Side chains at the interface of a GrpE minibinder

The target is the protein GrpE from Eubacteriales: MKWRHDYMAEKKVEDLEMDLNEEELEESEVNEDKEFEELDKSEEENEVEELISTLKDENEKLNNEMEALKDRLLRTTGEYDNYRKRTDREKEGLYASACEDVLKEILPVLDNLERAILAKGDIEDLKKGVDMTLKQFKDSFKNLGVEEISTENGFDPNLHDAVMHVEDSQYGEKEVVEVFLKGYKKGDKIIRHSMVKVAN

The starting design is a 72-residue minibinder: GSEVTFRVDVSEISDEELREEVERLVERASPGERVRVVFHEPSGERAVLSASVRNSEEYISKALLMLFRLKQ

In silico complex, binder last:
Amino acid sequence: MKWRHDYMAEKKVEDLEMDLNEEELEESEVNEDKEFEELDKSEEENEVEELISTLKDENEKLNNEMEALKDRLLRTTGEYDNYRKRTDREKEGLYASACEDVLKEILPVLDNLERAILAKGDIEDLKKGVDMTLKQFKDSFKNLGVEEISTENGFDPNLHDAVMHVEDSQYGEKEVVEVFLKGYKKGDKIIRHSMVKVAN
Amino acid sequence: GSEVTFRVDVSEISDEELREEVERLVERASPGERVRVVFHEPSGERAVLSASVRNSEEYISKALLMLFRLKQ
């Protein structure tokens, strides 16, 4: 949208086309110039006062909006901070409980290892104590929902880490021939992959 | 992906030497960089341990276990 250029002026540049009444225009123009000058001055003062009033109203509106935005920012920030603090506390509590559960299952195993070291007996008695402690460790894993990763269904790169490969016609394709380190999982979460030797 | 390889002669390295070298490699690895340890033994068998390492103690434990098994 244009406009008018040259306002105008401007305007009605088309008004300049009233050539037929130049004398009348000149006299009327002189009288209108004086009257127009006084009216223009009065209209300019009214226009300035209306502009000032408008700007004051707009300034007040903007200040009110600014204060409302500041209040909303403070409230939102406070709500976020409260949420963050509550979430952090809940996370810390959950972590502490999980650690406690794991440690409660492990401490009896540590106690039995300490008893085995202090026990008086021969090597066969020591081996028996170590074997019992190992069984208890496996029971603790079971209580925590921790399972050994199976290798019976062949090599699975999602579950196993193949650290050694051999070619041996005695074995099938992608067969796990040795487990160097047992892998463990809890539900769908892999705690560690099995470390295996894979044939073919 | 960038990869750092350490080659190990099973007949010549001690457990302490292996631990120290793997620790050094893991500490210097950038995020997303892989650390690879290749074990060579006199029989010609070769074992490769390769991971994006997040836990240096776990990786060291795997390396030491592999060295133990290969020295048998």

The site on GrpE is made mostly of strands. It offers a hydrophobic surface formed by Val163, Met164, Phe180, Leu181 and Met195, along with the charged Glu178 and Arg192. The binder meets it with its third strand and second helix. All structures and binding effects described here come from computation, and none has been measured. Each mutant is compared with its parent, the best design up to that point.

The first mutant is Leu49Phe, in the binder's third strand, where leucine rests against the target's Val163. Predicted affinity is lower, and the parent stays. The mutant cannot be placed reliably on GrpE, so its contacts are unknown, though a rigid ring may fit poorly in the leucine's space.

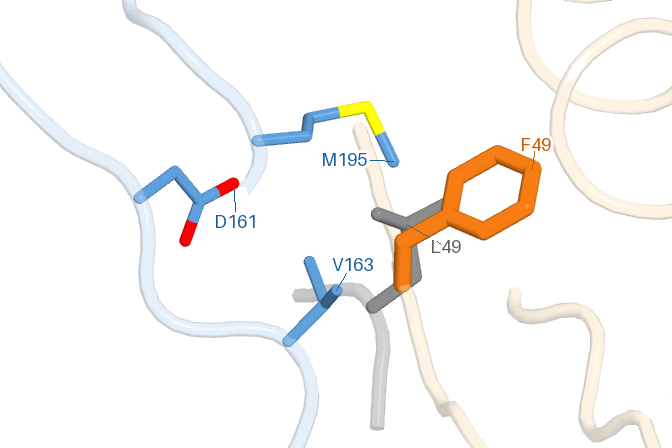
Leu49Phe near the target's Asp161, Val163 and Met195, with the old side chain in gray, the new one in orange and target residues in blue. The close-ups each come from a single predicted structure, whose polar contacts are dashed; the text goes by what most predictions agree on, which may be fewer bonds.

Leu65Val shortens a side chain in the binder's second helix that touches the target's Leu181 and Met195. Computed binding goes up, and this mutant becomes the parent. Valine keeps only the Leu181 contact, while the binder's Met66 gains Met195 and its Lys62 leaves Leu181. The smaller residue may let the helix settle differently against the hydrophobic surface.

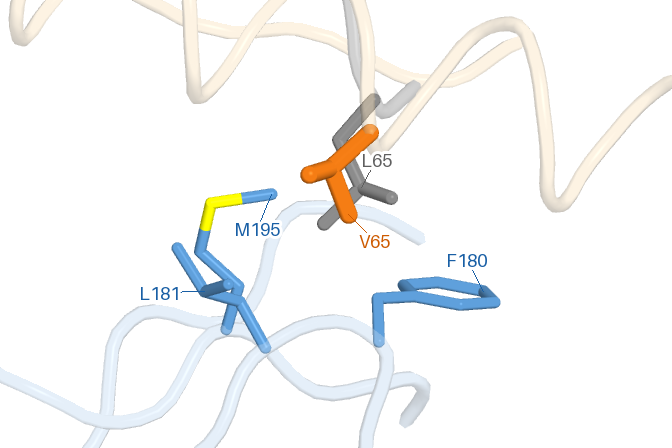
Leu65Val with the target's Phe180, Leu181 and Met195.

Glu45Arg/Met66Gln alters both strand and helix. Glu45 only grazes the target's Met164 and Lys197, whereas Met66 lies against Val163, Phe180 and Met195. The result is a large predicted loss, with no dependable model of the complex. Putting a polar amide among hydrophobic side chains is a plausible cause, although the charge reversal at position 45 could contribute.

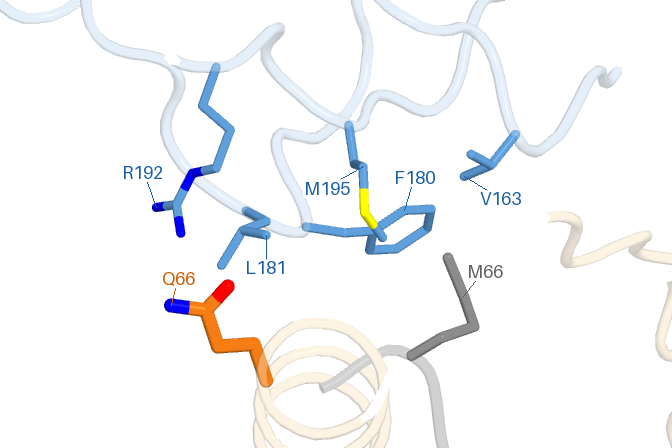
Met66Gln, overlaid on the parent's pose, with the target's Val163, Phe180 and Met195.

In Glu58Trp, a helix glutamate that just reaches the target's Arg192 becomes a large aromatic residue. Computed binding goes down. The tryptophan does lie against Arg192, but that contact may be worth less than having a negative charge near the arginine.

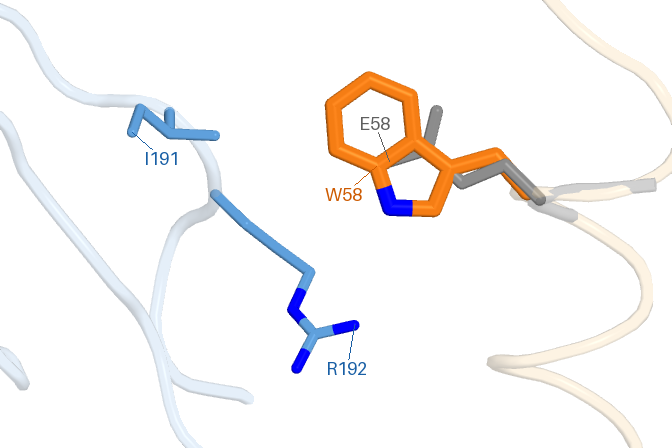
Glu58Trp beside the target's Ile191 and Arg192.

Ala47Trp enlarges a strand residue that lightly brushes the target's Val163 and Met164. The substitution is expected to hurt. Tryptophan packs against Met164 and the helix contacts rearrange, but the backbone hydrogen bond between the binder's Val48 and the target's Val163 disappears. The bulky ring probably pushes the strand away from its partner.

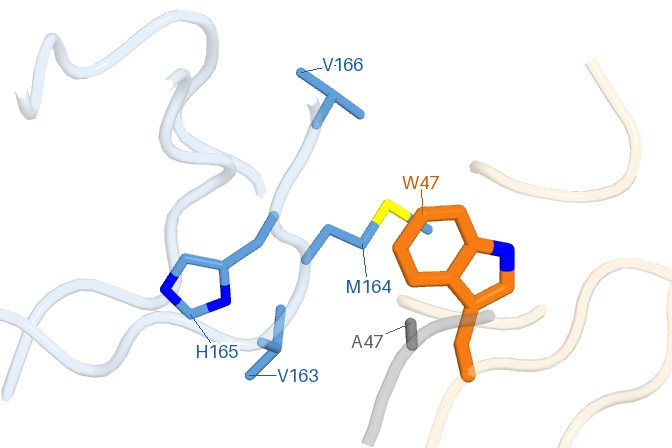
Ala47Trp with the target's Val163, Met164, His165 and Val166.

Ser30Arg/Met66Leu pairs a loop position that has no lasting target contact with the helix position facing GrpE's Val163, Phe180 and Met195. Predicted affinity is higher, and both substitutions are carried forward. Leucine keeps all the methionine's partners. Elsewhere in the binder, Val65 regains Met195, Lys62 loses it, and Leu49 draws away from Val163 and Met195. Being hydrophobic but less flexible than methionine, leucine may fill this spot at a lower cost in lost motion. Arg30 still makes no steady contact, but its share of the gain cannot be separated out.

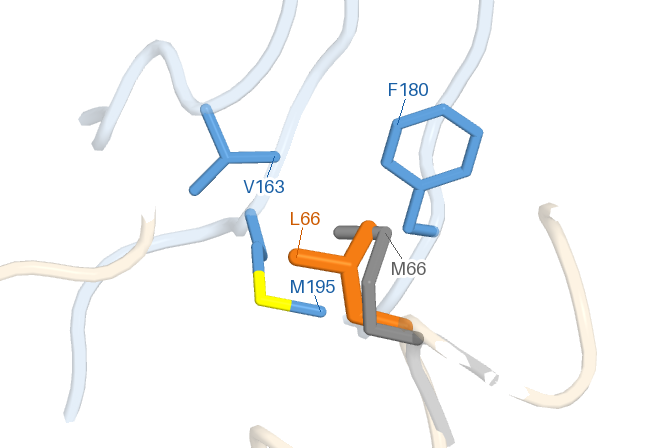
Met66Leu among the target's Val163, Phe180 and Met195.

Ala47Gly/Leu66Lys removes the methyl group near the target's Val163 and Met164, and puts a charge where leucine meets Val163, Phe180 and Met195. Computed binding goes down sharply, and no trustworthy bound arrangement emerges. Burying lysine in a hydrophobic patch is probably costly, and glycine may also loosen the strand.

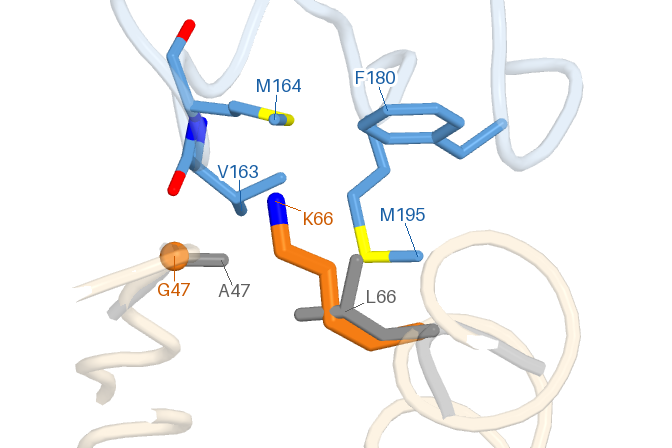
Ala47Gly/Leu66Lys, overlaid on the parent's pose, with the target's Val163, Met164, Phe180 and Met195.

Glu41Leu lies in the binder's second strand, where the glutamate has no consistent contact with GrpE. It brings a predicted gain and joins the parent. Leu41 itself only skims the target's Met164, but the binder's Glu45 and Ala47 now pack against that methionine. Meanwhile the binder's Leu70 eases off Met164, and its Val65 loses Met195. The benefit may be indirect, with a less polar neighborhood helping Met164 settle against the third strand.

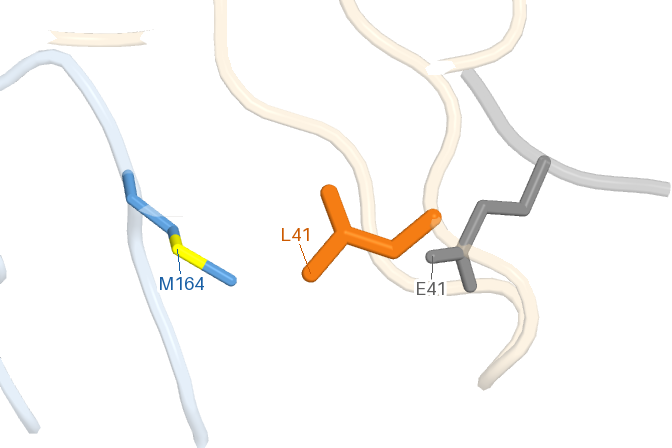
Glu41Leu near the target's Met164.

Glu45Phe replaces the strand glutamate that now leans on the target's Met164. Predicted affinity is much lower. The ring touches both Met164 and Val166, while the binder's Lys62 trades the target's Arg192 for Met195. These contacts do not readily explain so large a loss.

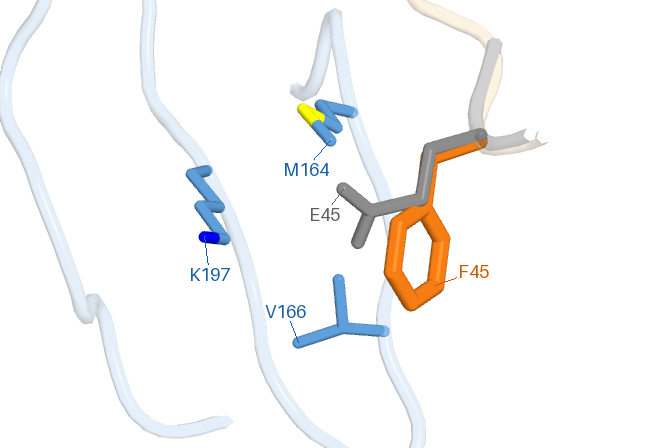
Glu45Phe with the target's Met164, Val166 and Lys197.

Arg46Met/Leu66Arg changes a strand residue in marginal contact with the target's Val163 and Met164, together with the leucine seated on Val163, Phe180 and Met195. The pair is expected to hurt badly, and the binder's position becomes uncertain. As with lysine, a charge at position 66 is the likely problem, though the effect of Arg46Met alone is unknown.

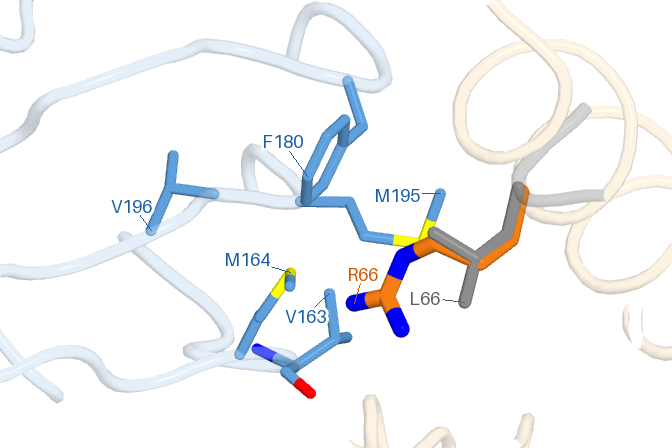
Leu66Arg, overlaid on the parent's pose, with the target's Val163, Met164, Phe180 and Met195.

Ala47Val/Val48Asn changes neighbors in the strand: Ala47 touches the target's Met164, and Val48 makes the backbone hydrogen bond to Val163. The predicted loss is large. Yet Asn48 keeps that bond and Val47 reaches both Val163 and Met164, although the binder's Lys62 loses the target's Arg192. The contacts offer little explanation. Asparagine favors strands less than valine does, and a branched residue at position 47 may crowd the interface, so either could be responsible.

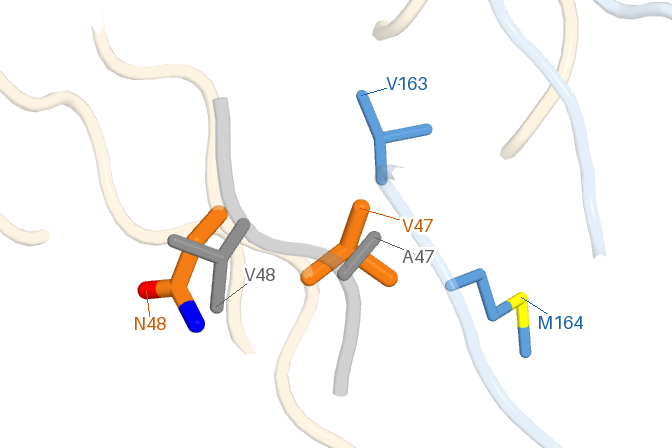
Ala47Val/Val48Asn beside the target's Val163 and Met164.

Glu58Tyr/Leu66Trp puts two aromatic residues on the helix, replacing the glutamate at the fringe of the target's Arg192 and the leucine on Val163, Phe180 and Met195. Computed binding falls steeply, leaving no reliable picture of the complex. Tryptophan may be too big for a space that accepts leucine or methionine, and the negative charge near Arg192 is again gone.

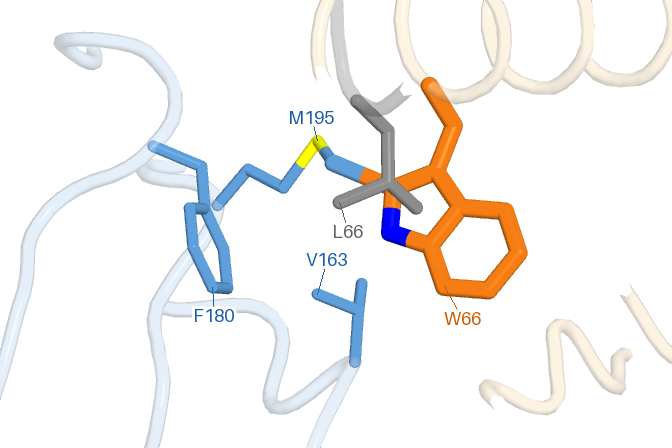
Leu66Trp with the target's Val163, Phe180 and Met195.

Ala47Val/Arg69Tyr changes the alanine on the target's Met164 and a helix arginine with several roles. Arg69 forms a salt bridge with GrpE's Glu178, hydrogen bonds to the backbone of Val179 and Phe180, and lies against Phe180. Predicted affinity is far lower. Val47 still touches Met164, but Tyr69 retains only the Phe180 packing. The binder also loses Val48's backbone bond, Glu45's contact with Met164 and Lys62's with Arg192. The missing polar interactions probably matter, though valine may share the blame.

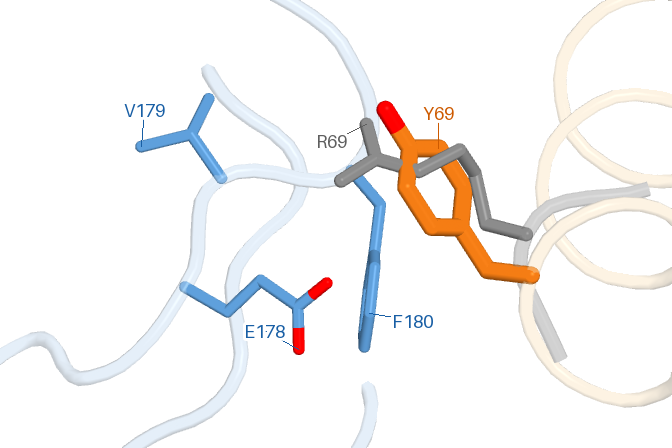
Arg69Tyr with the target's Glu178, Val179 and Phe180.

Val48Ile adds a carbon to the strand residue whose backbone pairs with the target's Val163. Computed binding is essentially unchanged, and the parent keeps valine. The hydrogen bond persists, as seems reasonable for a main-chain interaction and two side chains that both favor strands.

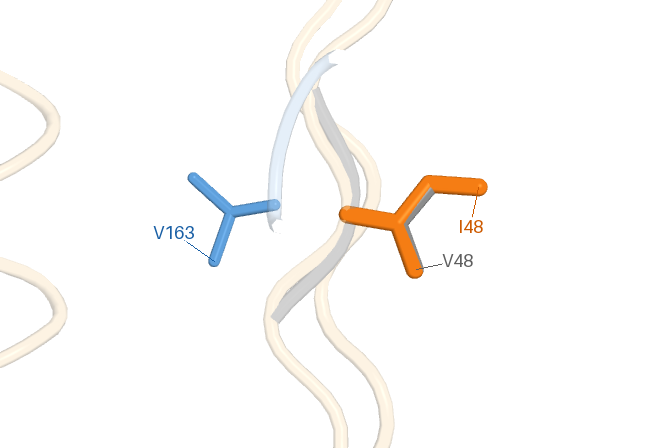
Val48Ile next to the target's Val163.

Leu70Lys places a charge at a helix position in only faint contact with the target's Met164 and Phe180. It gives a large predicted loss, and the mutant finds no convincing position on GrpE. Such light contacts hardly account for this. The leucine may shelter the edge of the hydrophobic patch or support the binder's own fold.

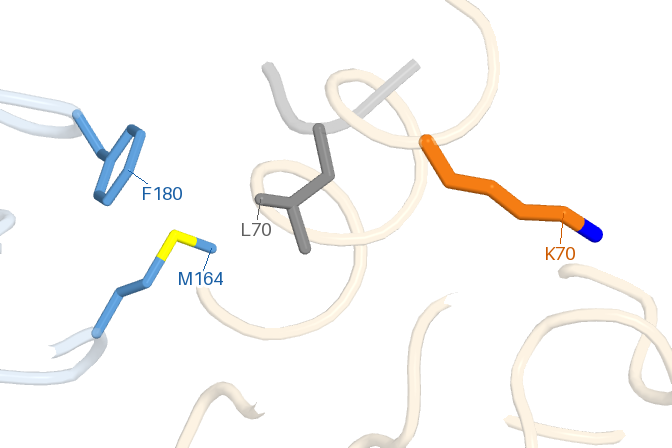
Leu70Lys near the target's Met164 and Phe180.

Ala47Val/Arg69Trp replaces the alanine against the target's Met164 and the arginine that engages Glu178, Val179 and Phe180. Computed binding goes down a long way. Val47 stays on Met164, and tryptophan packs against Glu178 and Phe180 with a hydrogen bond to the Phe180 backbone, but the salt bridge is gone. Val48's backbone bond and Glu45's Met164 contact also vanish, and the binder's Lys62 shifts from the target's Arg192 to Leu181. A ring seems a poor substitute for arginine's charge, although every mutant containing Ala47Val fares badly, so the cause remains ambiguous.

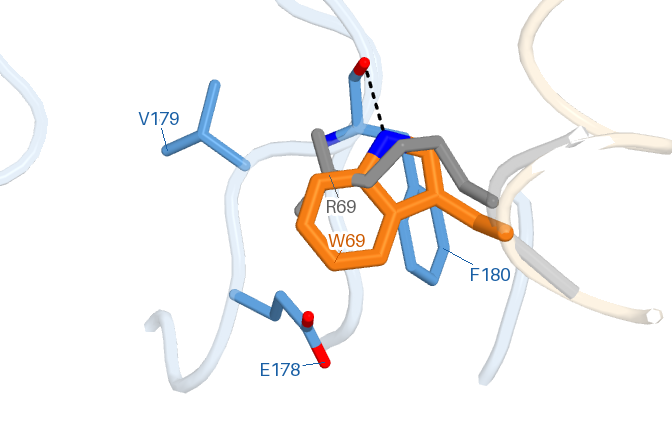
Arg69Trp with the target's Glu178, Val179 and Phe180.

The best design of the series carries Ser30Arg/Glu41Leu/Leu65Val/Met66Leu. Its predicted affinity is much higher than that of the start, and its interface is modelled with confidence.

Its sequence is: GSEVTFRVDVSEISDEELREEVERLVERARPGERVRVVFHLPSGERAVLSASVRNSEEYISKALVLLFRLKQ

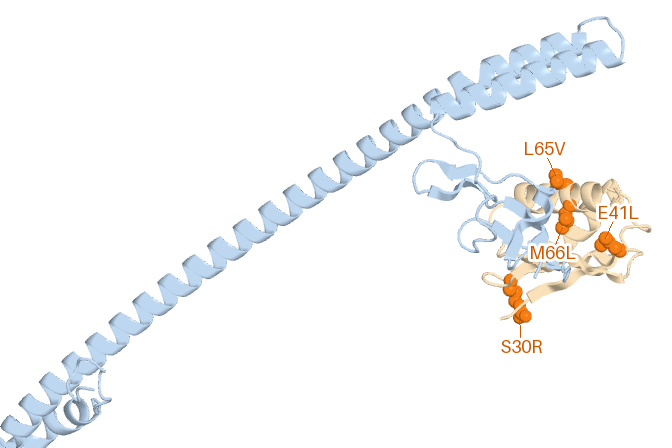
The final complex, with GrpE in pale blue, the binder in pale orange and the side chains that differ from the start as orange spheres.

On the binder's helix, the predictions favor hydrophobic side chains of moderate size: leucine at position 66 against the target's Val163, Phe180 and Met195, and valine at 65 against Leu181. Around them, the best design keeps Arg69 for the target's Glu178 and nearby backbone, Lys62 and Glu58 near the target's Arg192, and leucine at 70. On the strand, the predictions favor valine or isoleucine at 48, with its backbone bonded to the target's Val163. They also favor Ala47 and Glu45 against the target's Met164, with Leu41 close by.

The substitutions to avoid on their own evidence are Glu45Phe, Ala47Trp, Leu49Phe, Glu58Trp and Leu70Lys. Paired substitutions also argue, less directly, against polar, charged or very large residues at binder position 66 and aromatic ones at 69. Every mutant that adds an aromatic ring has lower predicted affinity, even when the ring makes new contacts, so this site appears to prefer a close fit of compact side chains that leaves the backbone bond and salt bridge intact.